# Antibody Fv design against an XRE family transcriptional regulator

Target, an XRE family transcriptional regulator from Corynebacterium (possibly a single domain of it): MKNARECNSGRFLLSLNEIDLVKRRHKISTITELEGITGITRKTWREALATREPKPAVLQALAGLGARPNRVLVADDLQQAVA

Starting Fv, with heavy chain (HC) and light chain (LC) each numbered sequentially: VH: QVQLVQSGAEVKKPGSSVKVSCKASGGTDDFLQFSWVRQAPGQGLEWMGWITLYSGNTNYAQKFQGRVIITADESSNTAYMELNSLKSEDTAVYYCAKIIIIRGKKKGKLEVGADFIWGQGTMVTVSS VL: DIVLTQTPLSLPVSLGDQASISCRSSQSPVHSDGNSYLHWYLQKPGQSPKLLIYKNSNRASGVPDRFSGSGSGTDFTLKISRVEAEDLGVYFCSQRQLLFMYTFGAGTKLELK

The two are predicted to dock like this:
Amino acid sequence: MKNARECNSGRFLLSLNEIDLVKRRHKISTITELEGITGITRKTWREALATREPKPAVLQALAGLGARPNRVLVADDLQQAVA
Amino acid sequence: QVQLVQSGAEVKKPGSSVKVSCKASGGTDDFLQFSWVRQAPGQGLEWMGWITLYSGNTNYAQKFQGRVIITADESSNTAYMELNSLKSEDTAVYYCAKIIIIRGKKKGKLEVGADFIWGQGTMVTVSS
Amino acid sequence: DIVLTQTPLSLPVSLGDQASISCRSSQSPVHSDGNSYLHWYLQKPGQSPKLLIYKNSNRASGVPDRFSGSGSGTDFTLKISRVEAEDLGVYFCSQRQLLFMYTFGAGTKLELK
Repeated sequence: MKNARECNSGRFLLSLNEIDLVKRRHKISTITELEGITGITRKTWREALATREPKPAVLQALAGLGARPNRVLVADDLQQAVA
Repeated sequence: QVQLVQSGAEVKKPGSSVKVSCKASGGTDDFLQFSWVRQAPGQGLEWMGWITLYSGNTNYAQKFQGRVIITADESSNTAYMELNSLKSEDTAVYYCAKIIIIRGKKKGKLEVGADFIWGQGTMVTVSS
Repeated sequence: DIVLTQTPLSLPVSLGDQASISCRSSQSPVHSDGNSYLHWYLQKPGQSPKLLIYKNSNRASGVPDRFSGSGSGTDFTLKISRVEAEDLGVYFCSQRQLLFMYTFGAGTKLELK
């Protein structure tokens, strides 16, 4: 349904920039390292980084790694939603 | 080598508050959080909460929610733990601690160690 | 909140004895990576706790092989095959949650008869 794209205007996605800053702060360079530190599987991390869907376990792990609450989510772009 | 140095012992009356400091020095910043753990005389360890220096995120154990305030000063690399409405059962040694990240032999292998670097402890005595 | 129940609370032994300490968790320490985040520490008088066993069964660096950890589900055991004088002290189990929160057991004091 094409008009369903308008419902995404209130959606938030994971900030890849904030995740990158968290990774650099802790000298984390790979998804395998994210798994080892957080206990969250590589598959879950790959999906989170690809889809940017803010699942609760990933948000909780990021908070514990020092991700900033006001920076860890960014508003979804309406043009991306219609593409 | 990271060292954690805590403020000195305190004697407090019931109903008052205490604020213990913990300064990290002499090492890298590869730590996840500053954690606070207490141990009453002859008793076990009780985890109280943590703070991240970078962002100030906190998480408190449910037992201490509403009575403990953990803060940090990133510029001085210092964390603080304040415990309010003190009672005699709050008499304990209060430790700050930082979790250690273990880097494996193979490239790209990390794990969160179960080990901590501990401060020397701060004795807080609550007596009438 | 997670509760770790250790038994016994006091374990009198003679040197050379085998010792066995139990830790039961109110909630499984297994995370989505399949690892059991259940750890064991020894605390000697006047010292901070020192890690013995991490993730159920892995010995920390420098820990003698007379120490072993095992268990599954919510029931975990630390065994000392032949107690030595340096092993005396209080043993704690600990469990890590996803938010890097920790719970400790009340401890088991290993002491001479």

All structures and changes in binding described here are computational predictions, not experimental observations.

Step 1. The swap was LC D33->G in CDR-L1, where the aspartate lay against target E35 and G39 and made a backbone hydrogen bond with G39. The variant ranked better than the start and became the reference, the design to be edited next. Glycine only grazed target E35 and T41, while HC I101 and V112 in CDR-H3 gained contacts. Removing a negative charge beside a glutamate may have outweighed the lost bond.

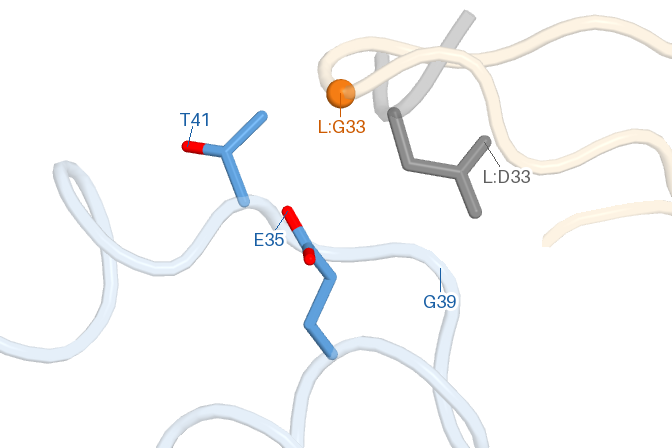
LC D33->G near target E35, G39 and T41, with the old side chain gray, the new one orange and target residues blue. Only one of the repeated predictions is pictured each time, with dashes for its possible hydrogen bonds; the description keeps to bonds found in a majority of the models.

Step 2. HC T52->V and Y54->V both changed CDR-H2, where the threonine rested on target G66 and the tyrosine on target R25. The pair ranked far worse and was dropped. HC V52 made only faint contact, V54 had no lasting partner, and S55 lost its hydrogen bond to target G66. Valine probably could not reach the arginine as an aromatic ring did, though the missing threonine hydroxyl may also have mattered.

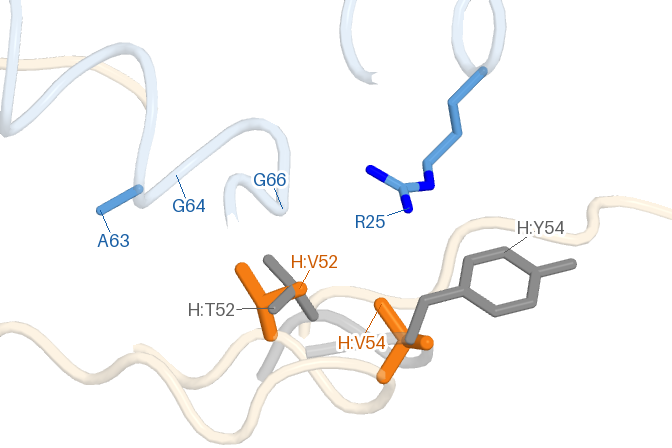
HC T52->V and Y54->V with target R25, A63, G64 and G66.

Step 3. LC K55->Y replaced a CDR-L2 lysine that brushed target G36, and LC L98->N replaced a CDR-L3 leucine lying on target G39 and I40. The result ranked far worse, leaving the reference unchanged. The tyrosine added no packing, the asparagine merely skimmed target Q60, and HC Q33 and S55 lost hydrogen bonds. A polar amide may be a poor substitute for leucine beside target I40.

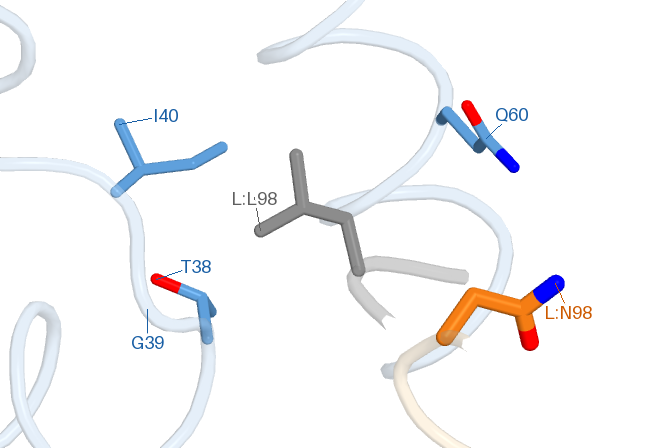
LC L98->N with target T38, G39, I40 and Q60.

Step 4. This step combined HC F31->L in CDR-H1, HC G104->R in CDR-H3 and LC N35->K in CDR-L1. The phenylalanine had lightly touched target H26, the glycine had no steady partner, and the asparagine just reached target E35. Together they ranked better, and all three were carried forward. HC L31 settled against target H26, I37 and L65, and its neighbor L32 gained a backbone hydrogen bond to H26. LC K35 bonded backbone to backbone with target G39 and lay on T41, while HC R104 found no partner. Leucine appeared to fit a largely hydrophobic patch that the ring had missed, but its share of the gain was not isolated.

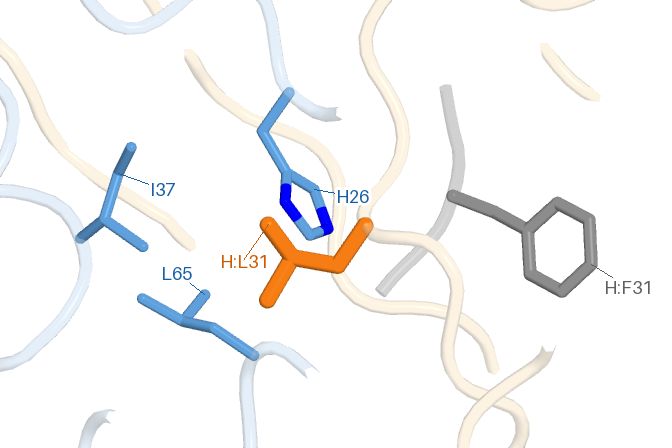
HC F31->L with target H26, I37 and L65.

Step 5. HC L32->R changed the leucine that packed against target R25 and H26 and bonded through its backbone to H26. HC N57->M changed a CDR-H2 asparagine hydrogen-bonded to the backbone of target A63 and A67. This design ranked far worse and was discarded. The arginine left the interface, perhaps repelled by target R25. Methionine, unable to reproduce the amide's bonds, scarcely touched target A63.

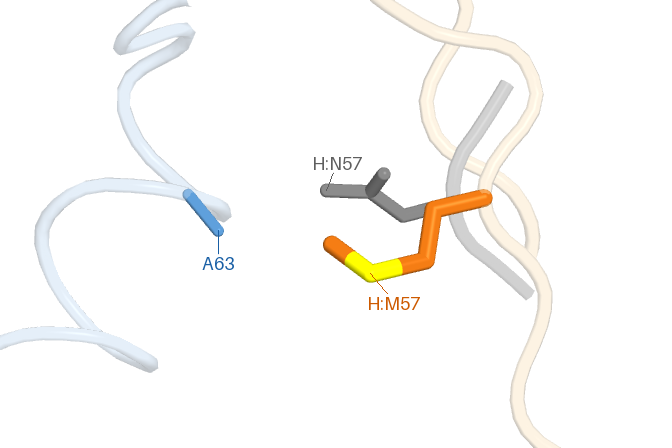
HC N57->M with target A63, the old binder overlaid on the new pose.

Step 6. The swaps were HC L31->Y, HC N57->T and LC R96->F. The leucine had covered target H26, I37 and L65, the asparagine had bonded to target A63 and A67, and the CDR-L3 arginine to the backbone of target I37. The combination ranked far worse, so the reference stayed. The binder shifted position, with HC Y31 only grazing target H26, HC T57 grazing target P69 and LC F96 out of contact. Any of these losses could have contributed.

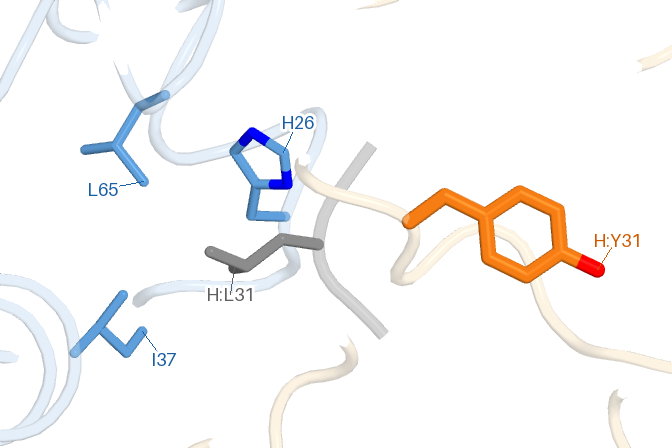
HC L31->Y with target H26, I37 and L65.

Step 7. HC D30->Y, HC I101->S and LC L98->F replaced, respectively, a light touch on target H26, packing on target I37 and packing on target A57. The variant was set aside after ranking far worse. The new rings found partners, HC Y30 on target R25 and LC F98 on target Q60, but serine hardly reached target I37. HC Q33 also lost its bond to target G64. The added peripheral contacts may not have repaid the thinner hydrophobic cover of I37.

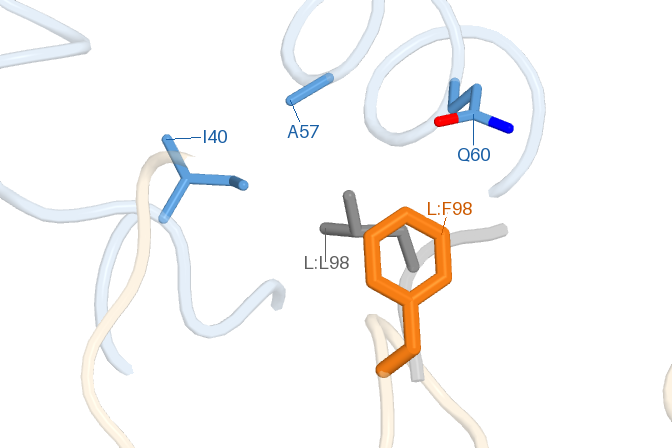
LC L98->F with target I40, A57 and Q60.

Step 8. HC D30->E and L32->F altered CDR-H1, where the aspartate skimmed target H26 and the leucine held target R25 and H26. They ranked worse and were not kept. Glutamate reached target K27, but phenylalanine lost the packing and the backbone bond, retaining only a faint touch on H26. The rigid ring may have been too bulky to let the loop sit close.

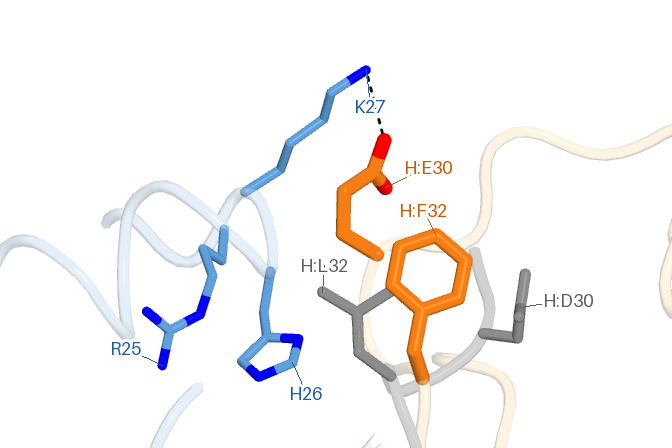
HC L32->F and D30->E with target R25, H26 and K27.

Step 9. HC L31->Y and LC R96->F returned without the swap at HC 57, again replacing the leucine on target H26, I37 and L65 and the arginine bonded to target I37. The design ranked about level with the reference, which was retained. Both rings were largely disengaged, but other contacts may have compensated: HC R103 bonded to the backbone of target H26, HC V112 met target I37, and LC K35 formed a salt bridge with target E35. Since step 6 differed only by HC N57->T, that swap accounted for the large drop there, probably through the lost hydrogen bonds.

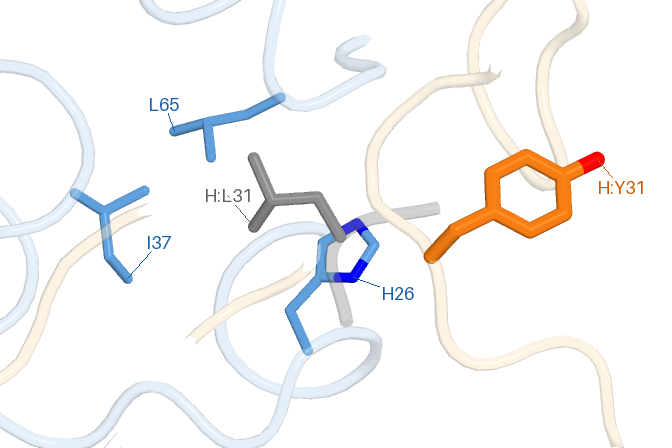
HC L31->Y with target H26, I37 and L65.

Step 10. LC S32->A changed a CDR-L1 serine just touching target A57, and LC L99->D a CDR-L3 leucine resting on target Q60. The pair ranked worse and was dropped. Both new residues kept the old contacts, so nothing local explained the result. On the other chain, HC L31 came away from target H26, I37 and L65, hinting at a wider rearrangement.

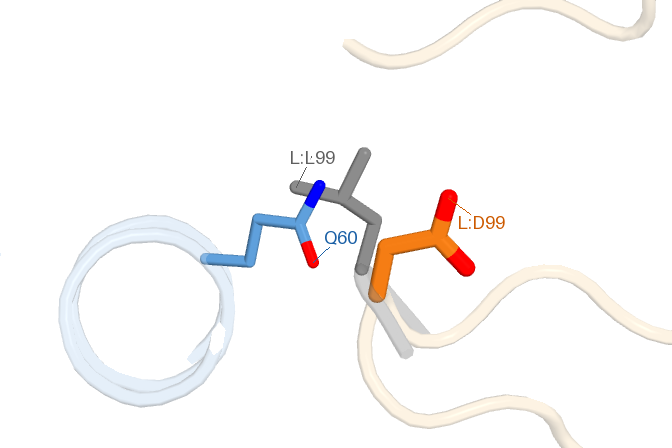
LC L99->D with target Q60.

Step 11. HC L32->P alone replaced the leucine that lay on target R25 and H26 and bonded to H26. It ranked far worse, and the leucine stayed. Proline sat on target G64 and L65 instead, while HC W50 and T52 lost their hold on G64. With a constrained backbone and no amide hydrogen, proline likely reshaped CDR-H1 and displaced CDR-H2.

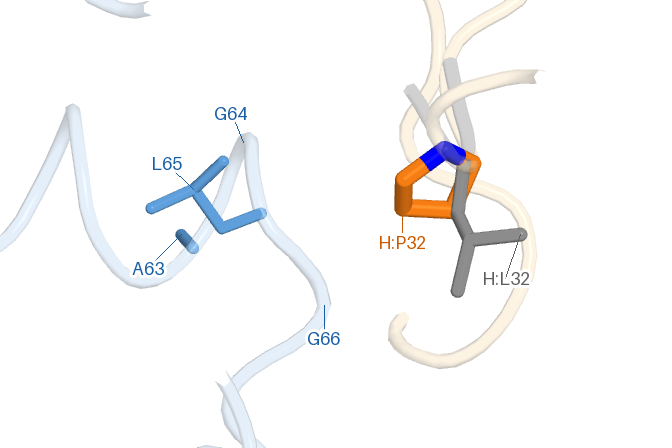
HC L32->P with target A63, G64, L65 and G66, the old binder overlaid on the new pose.

Step 12. LC L98->P and L99->S replaced adjacent CDR-L3 leucines that lay on target A57 and Q60, respectively. Ranking better, this variant became the reference. Proline kept target A57 and added I40, serine still met Q60, and LC Y37 gained packing on target G39. A compact nonpolar ring may have suited this spot and stiffened the loop, although the two swaps were not separated.

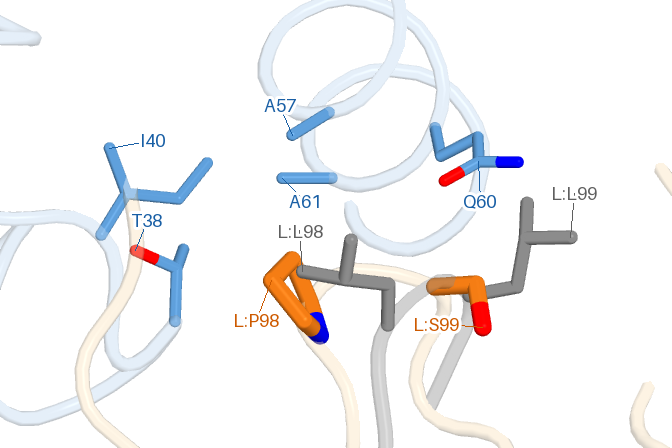
LC L98->P and L99->S with target T38, I40, A57, Q60 and A61.

Step 13. HC D30->E, HC L32->M and LC G33->K came together. The aspartate had grazed target H26, the leucine had held target R25 and H26, and the glycine had grazed target T41. The ranking hardly moved, and none was adopted. Glutamate behaved like aspartate and lysine had no steady partner. Methionine lost target R25 but preserved both packing and backbone bond at H26, suggesting that a flexible nonpolar chain could stand in for leucine.

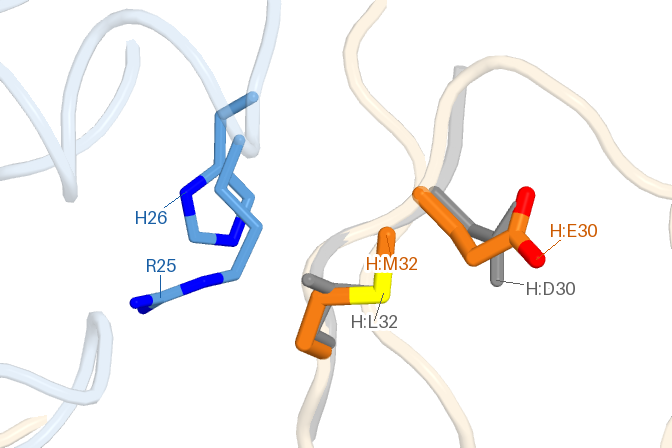
HC L32->M and D30->E with target R25 and H26.

Step 14. HC S55->A removed the hydroxyl from a CDR-H2 serine that lay on target G66 and hydrogen-bonded to its backbone. It ranked about the same, so the reference stood. Alanine kept the packing without the bond, which was therefore probably dispensable and unlikely by itself to explain the earlier drops in which it vanished.

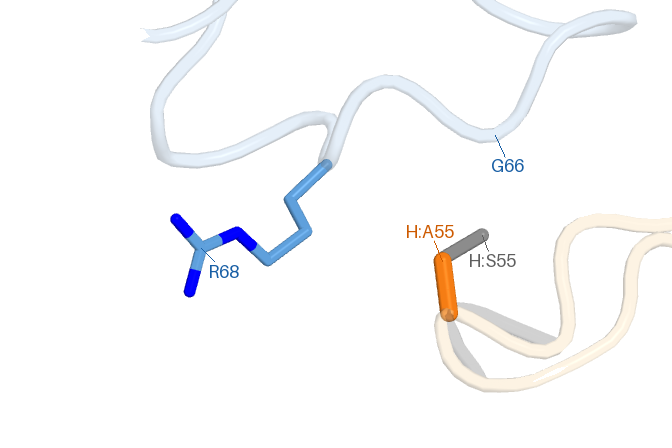
HC S55->A with target G66 and R68.

Step 15. HC L31->Y and LC R96->F were joined by LC P98->L. The outgoing leucine had covered target H26, I37 and L65, the arginine had bonded to target I37, and the proline had rested on target I40 and A57. This set ranked worse and was not kept. The rings again made little or no contact, and LC L98 moved to target I37, T38 and L65. As the first two swaps had been neutral together in step 9, losing the proline was a plausible cause, though the reference had changed since then.

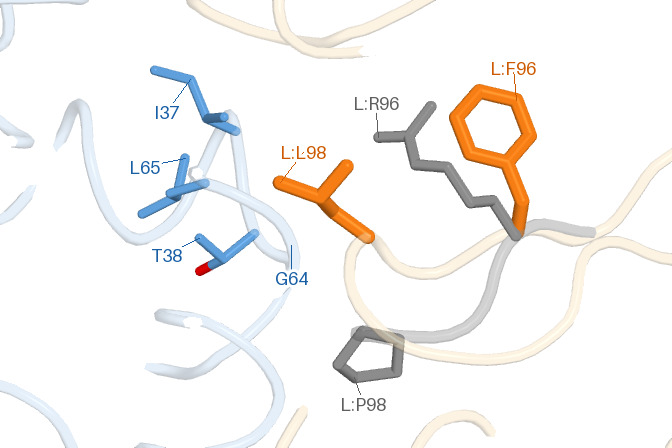
LC P98->L and R96->F with target I37, T38, G64 and L65, the old binder overlaid on the new pose.

The best design came from step 12 and carried HC F31->L and G104->R with LC D33->G, N35->K, L98->P and L99->S. It ranked far better than the start, and its interface was predicted with confidence.

Final sequence: VH: QVQLVQSGAEVKKPGSSVKVSCKASGGTDDLLQFSWVRQAPGQGLEWMGWITLYSGNTNYAQKFQGRVIITADESSNTAYMELNSLKSEDTAVYYCAKIIIIRRKKKGKLEVGADFIWGQGTMVTVSS VL: DIVLTQTPLSLPVSLGDQASISCRSSQSPVHSGGKSYLHWYLQKPGQSPKLLIYKNSNRASGVPDRFSGSGSGTDFTLKISRVEAEDLGVYFCSQRQPSFMYTFGAGTKLELK

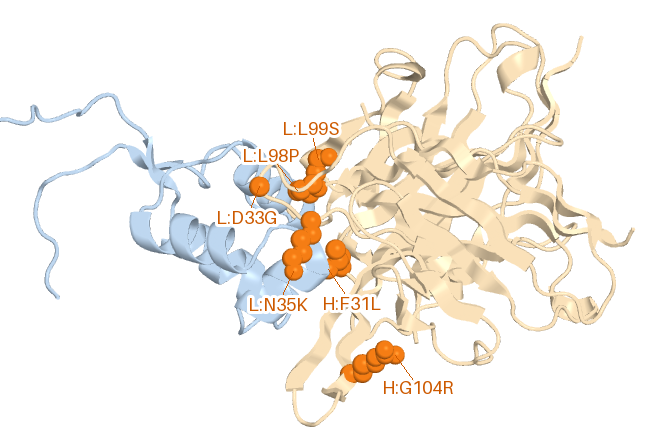
The final complex, with the target pale blue, the binder pale orange and side chains that differ from the start as orange spheres.

The predictions favored nonpolar cover of target I37 and L65, supplied by HC L31 and LC F100, with HC I101 and A114 also on I37. They also favored hydrogen bonds to the target's backbone, most clearly from an asparagine at HC 57 to A63 and A67. HC Q33 and R103 and LC R96 made similar bonds to target G64, K27 and I37, although LC R96 and HC L31 could be replaced together at little cost in one background.

Beside target R25 and H26, the predictions preferred leucine at HC 32, with methionine tolerated, and supported keeping HC T52 and Y54 against target G66 and R25. Serine or alanine served at HC 55. In CDR-L3, they favored proline at LC 98 against target I40 and A57, paired with serine at LC 99 by target Q60.

The clearest things to avoid were proline at HC 32, threonine at HC 57 and aspartate at LC 33 beside target E35. Arginine or phenylalanine at HC 32, methionine at HC 57, serine at HC 101, asparagine or phenylalanine at LC 98 and aspartate at LC 99 also appeared in designs that ranked worse, but only alongside other swaps.